Designing a minibinder against a restriction endonuclease subunit S

The target is restriction endonuclease subunit S from Gammaproteobacteria, and the sequence used here may represent a single domain. Its binding site is a largely hydrophobic surface formed by helices together with neighboring strands and loops.

Target sequence: MGSNGFKLPLGWNCKKLVDCTKEGNISYGIVQPGQHQEDGIGIIRVNNIQNGNIYIDDVLKVSHEIESKFAKTRLEGGEVLLTLVGSTGISAITTKALQGWNVARAVAVIKPCDEISAEWIHICLQSPFTKYFLDSRANTTVQKTLNLKDVKEIPLPIPPHEERVSLEKIYFNFENRINLNIKINKIR

Starting binder sequence: MSESERDLEEDKELKQVILAYIGYVIAVLSSYYGNGDWSERIEEFESQFEEALEQFRRLLRESR

Predicted starting complex, target first:
Amino acid sequence: MGSNGFKLPLGWNCKKLVDCTKEGNISYGIVQPGQHQEDGIGIIRVNNIQNGNIYIDDVLKVSHEIESKFAKTRLEGGEVLLTLVGSTGISAITTKALQGWNVARAVAVIKPCDEISAEWIHICLQSPFTKYFLDSRANTTVQKTLNLKDVKEIPLPIPPHEERVSLEKIYFNFENRINLNIKINKIR
Amino acid sequence: MSESERDLEEDKELKQVILAYIGYVIAVLSSYYGNGDWSERIEEFESQFEEALEQFRRLLRESR
């Protein structure tokens, strides 16, 4: 029996997603947002997250009273959002434009710790392994639903810092070009 | 397919190569560190990575 196949990348480790977060936890958002309030606070729902991006053209806004009860998921920019219901397992990174906004119950908020980027988490969440990991654990009765317990246990590969930054740069060069082409096609 | 559409497909295929590689690496690392038995799944993730590479190679050959 010769040893053959994939060699372990030198210096790579593996951690659970929850252990790569700022507070050692992952939470979902507002349970009962109430009626839309024109002068309220924006709430990102599953339908606002598509193809790795966040779209705010049609966003639910909630009263300050309701939002104030969910400070743990209040956005600052730089979080990774992950869809938990329906179109599950779609992630996107928040920007400072969403500061002070919140998310709906069907959306998890992942706040990266200092050692790991939102970019790296986003890339890993899109991998075929993560899709398999979540699909094999999802509740699939009427509407597909991901359990936060399982999301917290997603394994993340942890490369040495310089390799991680290089891979992120390469990946987002492709993402940026893809997004630019989509924007150009929308003009037509 | 226009040149612009081929460039977009090329970028999408390269992105898929990176994602398939990472998926395979997660499976290997998880198995190595004793986080479950992924032995059968490692072969599937390796196959997905090899398929992504072959699809990209085919795209390059067709663009000549």

The binder has 64 residues in two helices joined by a loop. Its first helix runs along the site, from target Ile178 past Trp120 and Phe129 to Trp12, while the second lies beside target Phe129 and Tyr132. All structures and outcomes here are computed predictions rather than measurements, and real binding may differ. Each trial alters the parent sequence, meaning the best design so far. Changed residues always belong to the binder, and the partners they contact belong to the target.

The first trial is p.Ile22Phe. In the first helix, Ile22 rests against target Trp120, Cys124 and Ser127. The prediction reads as a probable loss in affinity. Phe22 keeps Trp120 but trades the other two partners for Ile123 and Leu167, while binder Leu19 loses Ile123. The rigid ring may be too bulky to sit where isoleucine does.

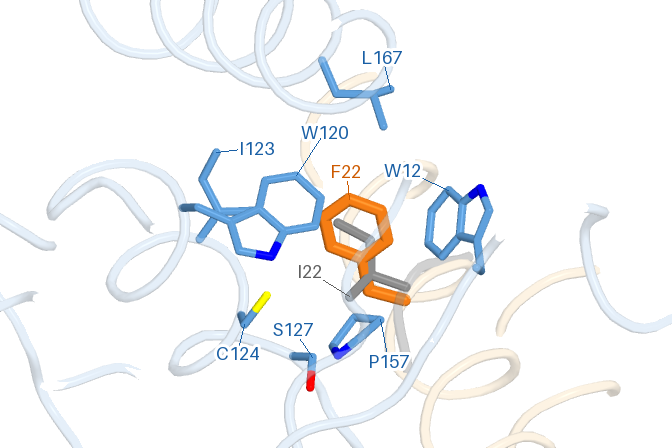
The p.Ile22Phe change near target Trp120, Ile123 and Leu167, with the old side chain gray, the new one orange and target residues blue. Dashes in these pictures mark polar contacts in a single prediction; the text follows the consensus of the predictions, so the two can differ.

Next comes p.Arg41Glu in the second helix, where arginine lies against target Tyr132. This change likely makes the design a tighter binder than the parent sequence. Glu41 preserves the contact and adds a hydrogen bond to Tyr132. A carboxylate is a good acceptor for a tyrosine hydroxyl, which plausibly explains the gain. The change is carried forward.

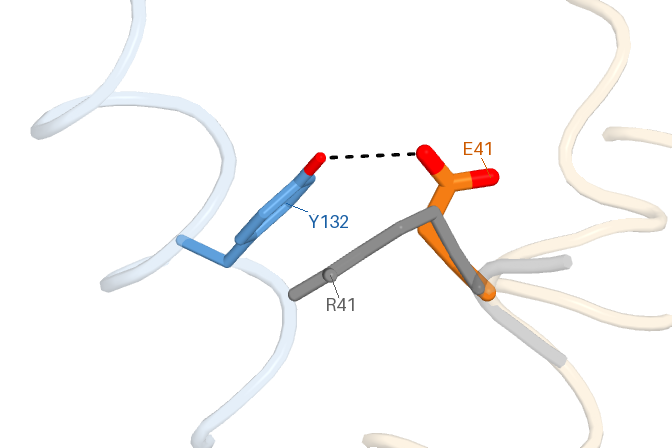
The p.Arg41Glu change beside target Tyr132.

The third trial, p.Leu29Ile + p.Ser30Leu, alters neighbors in the first helix. Leu29 contacts target Trp12 and Pro157, whereas Ser30 only grazes Cys14 and Pro155. For predicted binding, the pair is inconsequential and is not kept. Ile29 adds Leu8, Asn13 and Cys14, and Leu30 meets Phe129 and Pro155, but binder Trp38 loses Tyr132 and Phe133. Gains and losses may cancel.

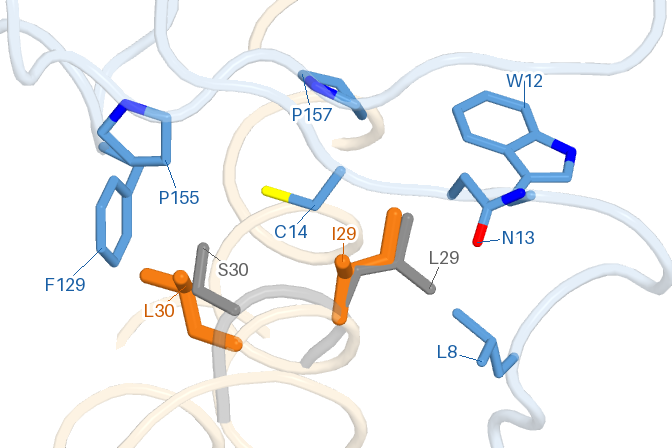
The p.Leu29Ile + p.Ser30Leu changes among target Trp12, Cys14, Phe129, Pro155 and Pro157.

In p.Leu14His + p.Glu46Arg, the original leucine touches target Phe174 from the first helix, and the glutamate in the second has no stable partner. Modelling suggests unchanged binding, so the parent sequence stands. His14 still meets Phe174, and Arg46 finds no lasting contact. A histidine ring may be an adequate substitute for leucine against this aromatic side chain.

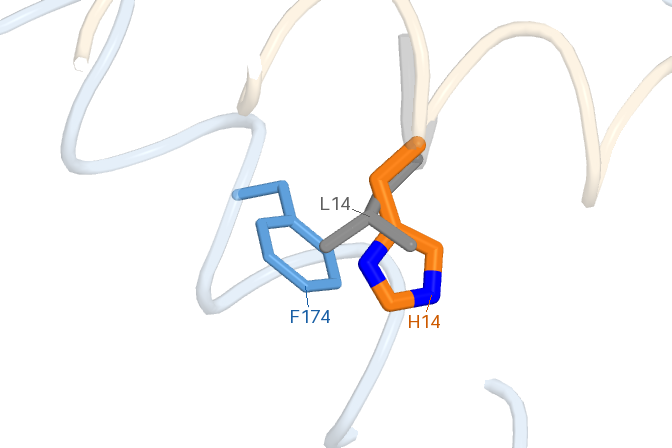
The p.Leu14His change beside target Phe174.

The fifth trial is p.Gly23Ser + p.Ser30Leu. Gly23, in the first helix, makes only glancing contact with target Ser127, Pro128 and Phe129, as Ser30 does with Cys14 and Pro155. Against the parent sequence, the pair is predicted to win on binding, and both changes are carried forward. Ser23 fits against Pro128 and Phe129 and hydrogen bonds to the Phe129 backbone, while Leu30 covers Phe129 and Pro155. Both seem to fill underused space. The earlier tie involving Leu30 hints that Ser23 matters, but neither change is tested alone.

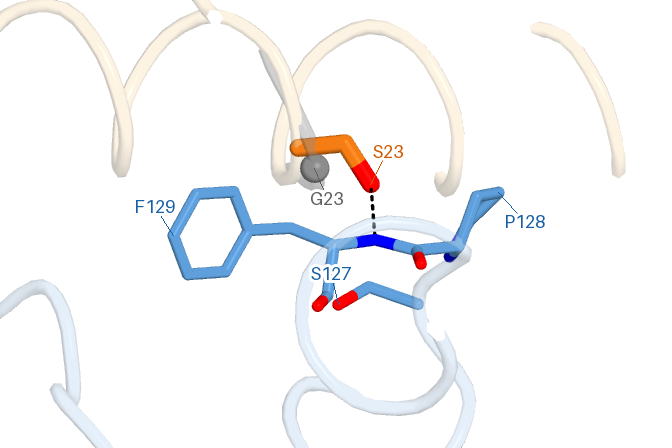
The p.Gly23Ser change beside target Ser127, Pro128 and Phe129.

The sixth trial applies p.Ile22Phe to this new parent sequence, in which the only steady partner of Ile22 is target Trp120. The model points to a probable loss in affinity. Phe22 now reaches Trp12, Trp120, Ile123, Pro157 and Leu167, while binder Ile18 loses Ile170. More contacts need not mean a better fit, and the ring probably crowds the interface in both backgrounds.

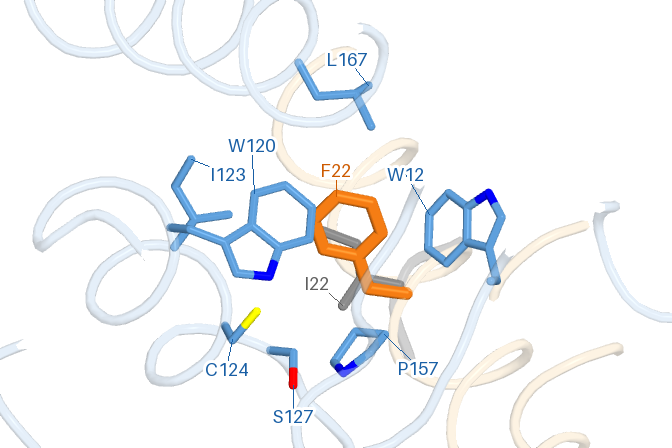
The p.Ile22Phe change among target Trp12, Trp120, Ile123, Pro157 and Leu167.

Another trial, p.Ile22Leu, replaces the same isoleucine next to target Trp120. The resulting binder is expected to be neither tighter nor looser, and Ile22 stays. Leu22 touches both Trp12 and Trp120. Taken with the phenylalanine trials, this suggests that the position accepts a medium aliphatic side chain in either shape, but has little room for a large ring.

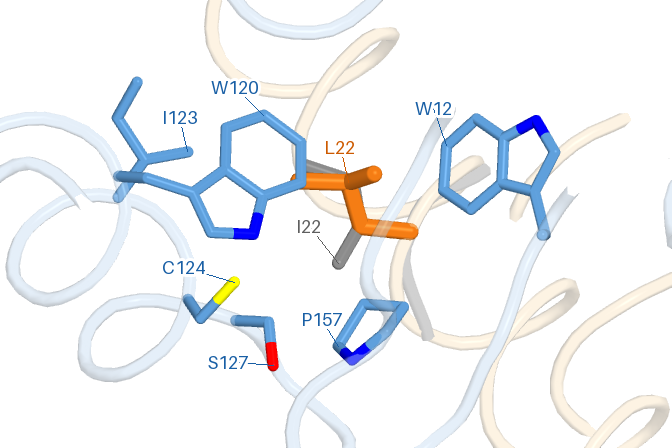
The p.Ile22Leu change near target Trp12 and Trp120.

One helical turn along, p.Ile26Leu changes a residue nestled against target Phe129, Pro155 and Pro157. Its computed effect on binding is negligible, and it is not adopted. Leu26 retains all three partners, with some rearrangement of neighboring contacts. The two isomers apparently cover this nonpolar patch about equally well.

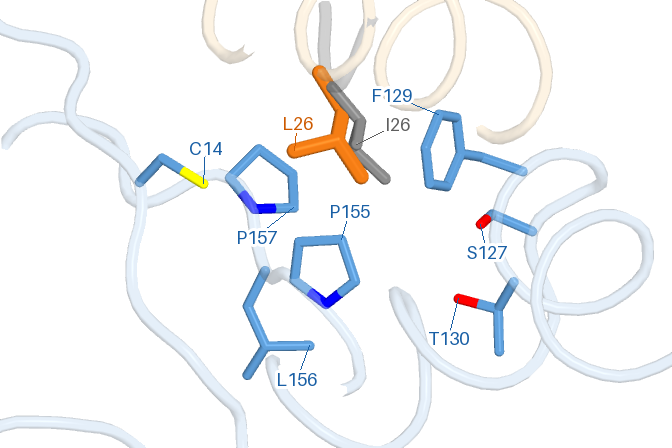
The p.Ile26Leu change against target Phe129, Pro155 and Pro157.

The ninth trial tests p.Glu46Arg alone. In the current parent sequence, Glu46 just brushes target Phe6. The calculation suggests unchanged binding, and the glutamate remains. Arg46 has no stable partner, so the charge reversal probably lies too far outside the interface to matter.

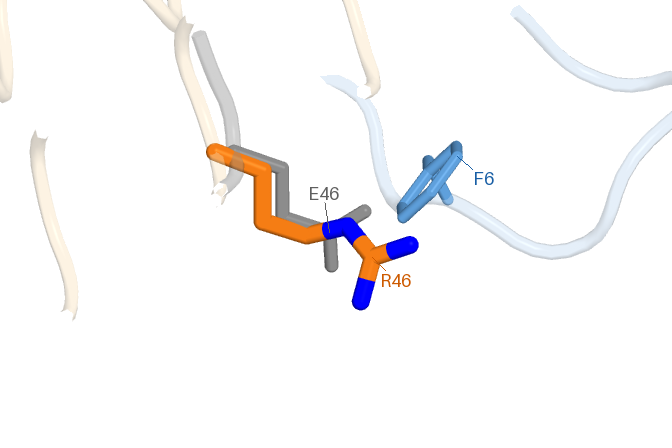
The p.Glu46Arg change near target Phe6.

In p.Ile26Leu + p.Phe49Tyr, the isoleucine starts against target Phe129, Pro155 and Pro157, while Phe49 in the second helix makes no lasting target contact. The pair is predicted to tie with the parent sequence and is set aside. Leu26 again holds the same partners, and Tyr49 gains none. Since Leu26 alone also ties, the added hydroxyl appears to contribute little.

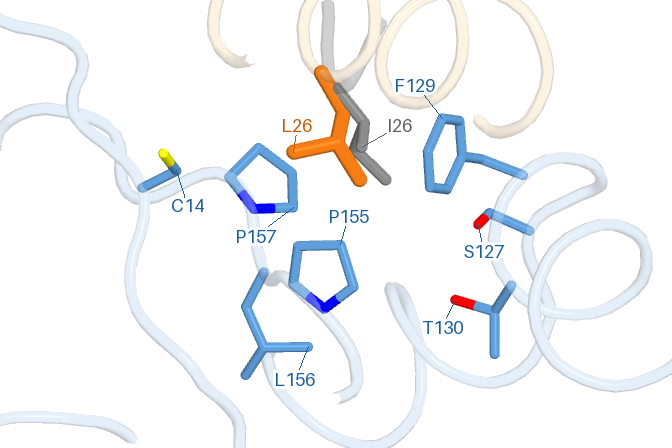
The p.Ile26Leu change with target Phe129, Pro155, Leu156 and Pro157.

The eleventh trial is p.Leu30Tyr + p.Ile42Glu. Leu30 lies on target Phe129 and Pro155, and Ile42 reaches Phe6 from the second helix. The prediction here is a large loss in affinity. Tyr30 keeps its partners and adds Phe133, but Glu42 loses Phe6. In addition, binder Trp38 parts from Phe129 and binder Tyr32 from Leu8. Tyrosine may crowd its neighbors, or a charge may be unwelcome in place of the hydrophobic Ile42; the trial cannot separate these explanations.

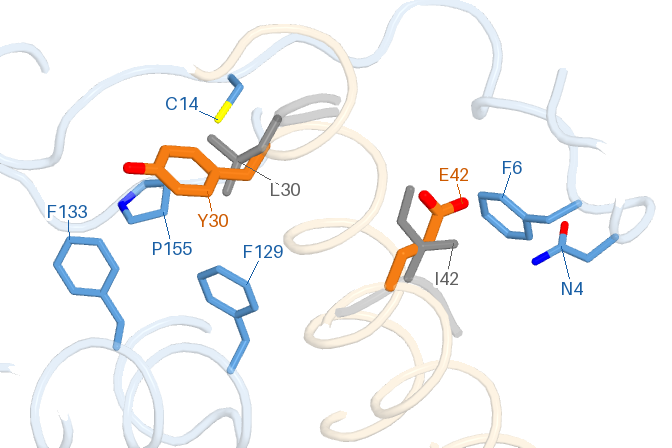
The p.Leu30Tyr + p.Ile42Glu changes near target Phe6, Phe129, Phe133 and Pro155.

Early in the first helix, p.Lys12Gln replaces a lysine that leans on target Ile178. This likely leaves predicted binding no tighter or looser, so Lys12 stays. Gln12 has no steady partner, which suggests that the lysine's contact at this edge of the site is dispensable.

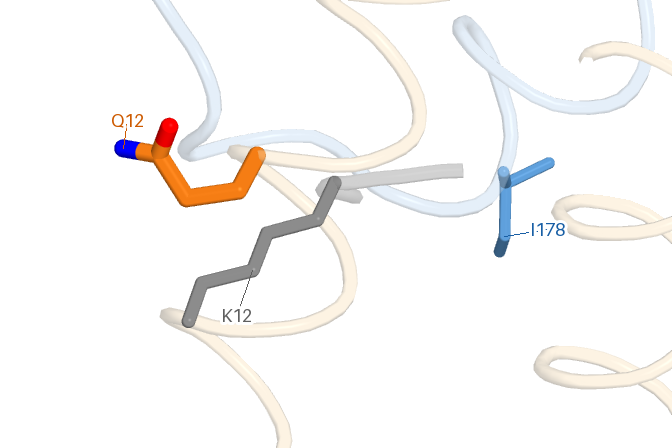
The p.Lys12Gln change near target Ile178.

With p.Leu29Phe, the residue replaced sits among target Leu8, Trp12, Cys14 and Pro157. For binding to the target, the change is predicted to be harmful. Phe29 holds the first three and adds Asn13, but loses Pro157. Leucine, and isoleucine in the earlier pair, both reach that proline, so a compact aliphatic group probably fits this hollow better than a flat ring.

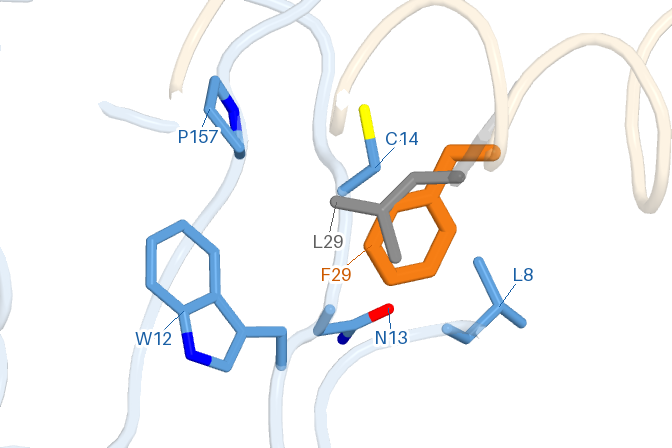
The p.Leu29Phe change among target Leu8, Trp12, Asn13, Cys14 and Pro157.

The next trial, p.Ile26His, returns to the isoleucine against target Phe129, Pro155 and Pro157. Modelling suggests much poorer binding. His26 keeps all three contacts, adds Leu156 and even hydrogen bonds to the Pro155 backbone. Burying a polar ring where isoleucine and leucine both fit probably costs more than that bond repays.

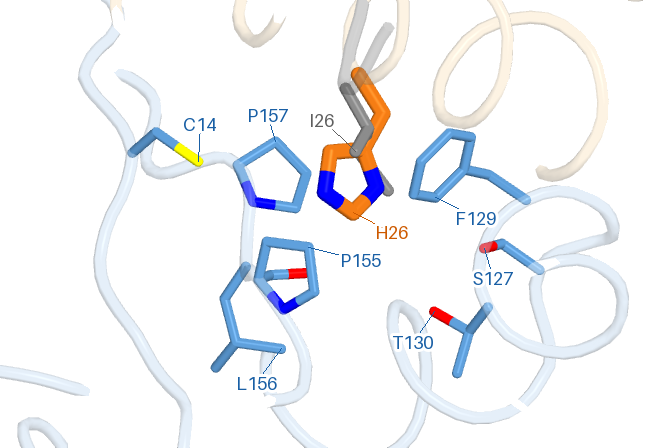
The p.Ile26His change against target Phe129, Pro155, Leu156 and Pro157.

The fifteenth trial is p.Leu30Val + p.Phe45Asn. Leu30 contacts target Phe129 and Pro155, while Phe45 in the second helix spans Pro128, Phe129 and Tyr132. Against the parent sequence, the pair is expected to lose on binding. Val30 retains both partners, but Asn45 only skims Pro128 and Phe129, and binder Ser23 loses its close fit against Phe129. Removing the aromatic cover is a plausible cause, although the smaller valine may contribute.

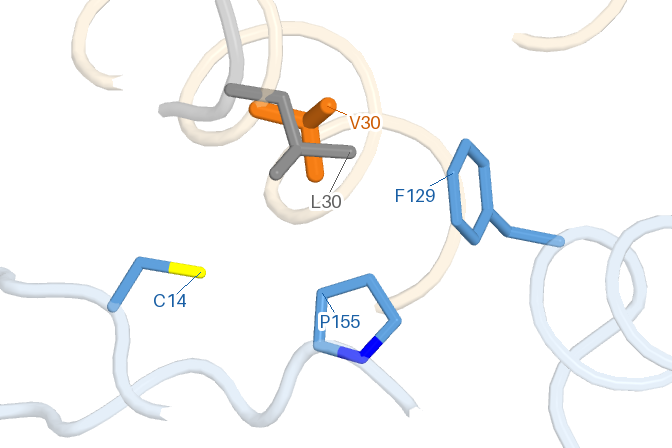
The p.Leu30Val change near target Cys14, Phe129 and Pro155.

The best design overall therefore carries p.Gly23Ser + p.Ser30Leu + p.Arg41Glu. It is predicted to bind far better than the starting design, and its interface is modelled with confidence.

Final binder sequence: MSESERDLEEDKELKQVILAYISYVIAVLLSYYGNGDWSEEIEEFESQFEEALEQFRRLLRESR

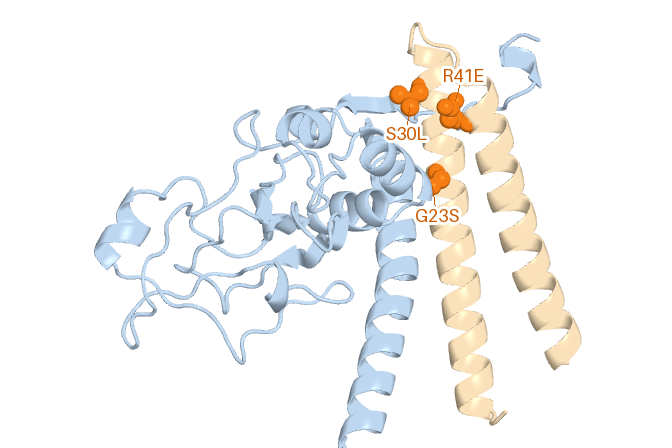
The whole final complex, with the target pale blue, the binder pale orange and side chains that differ from the start as orange spheres.

For this target, the predictions favor a hydrophobic first helix with medium aliphatic side chains: isoleucine or leucine at binder position 22 against target Trp120 and at 26 against Phe129, Pro155 and Pro157, and leucine at 29 beside Trp12. They favor serine at 23 together with leucine at 30, closing around target Phe129, and glutamate at 41 to hydrogen bond with Tyr132. Binder Ile42 and Phe45 are best retained, although the evidence comes only from paired changes. Binder Ile18 and Leu19 also line the interface near target Tyr171, but remain untested, while positions 12, 14, 46 and 49 appear tolerant of the changes tried. The predictions argue against phenylalanine at 22 or 29, histidine at 26 and, less certainly, tyrosine at 30, even where such rings reach more of the target.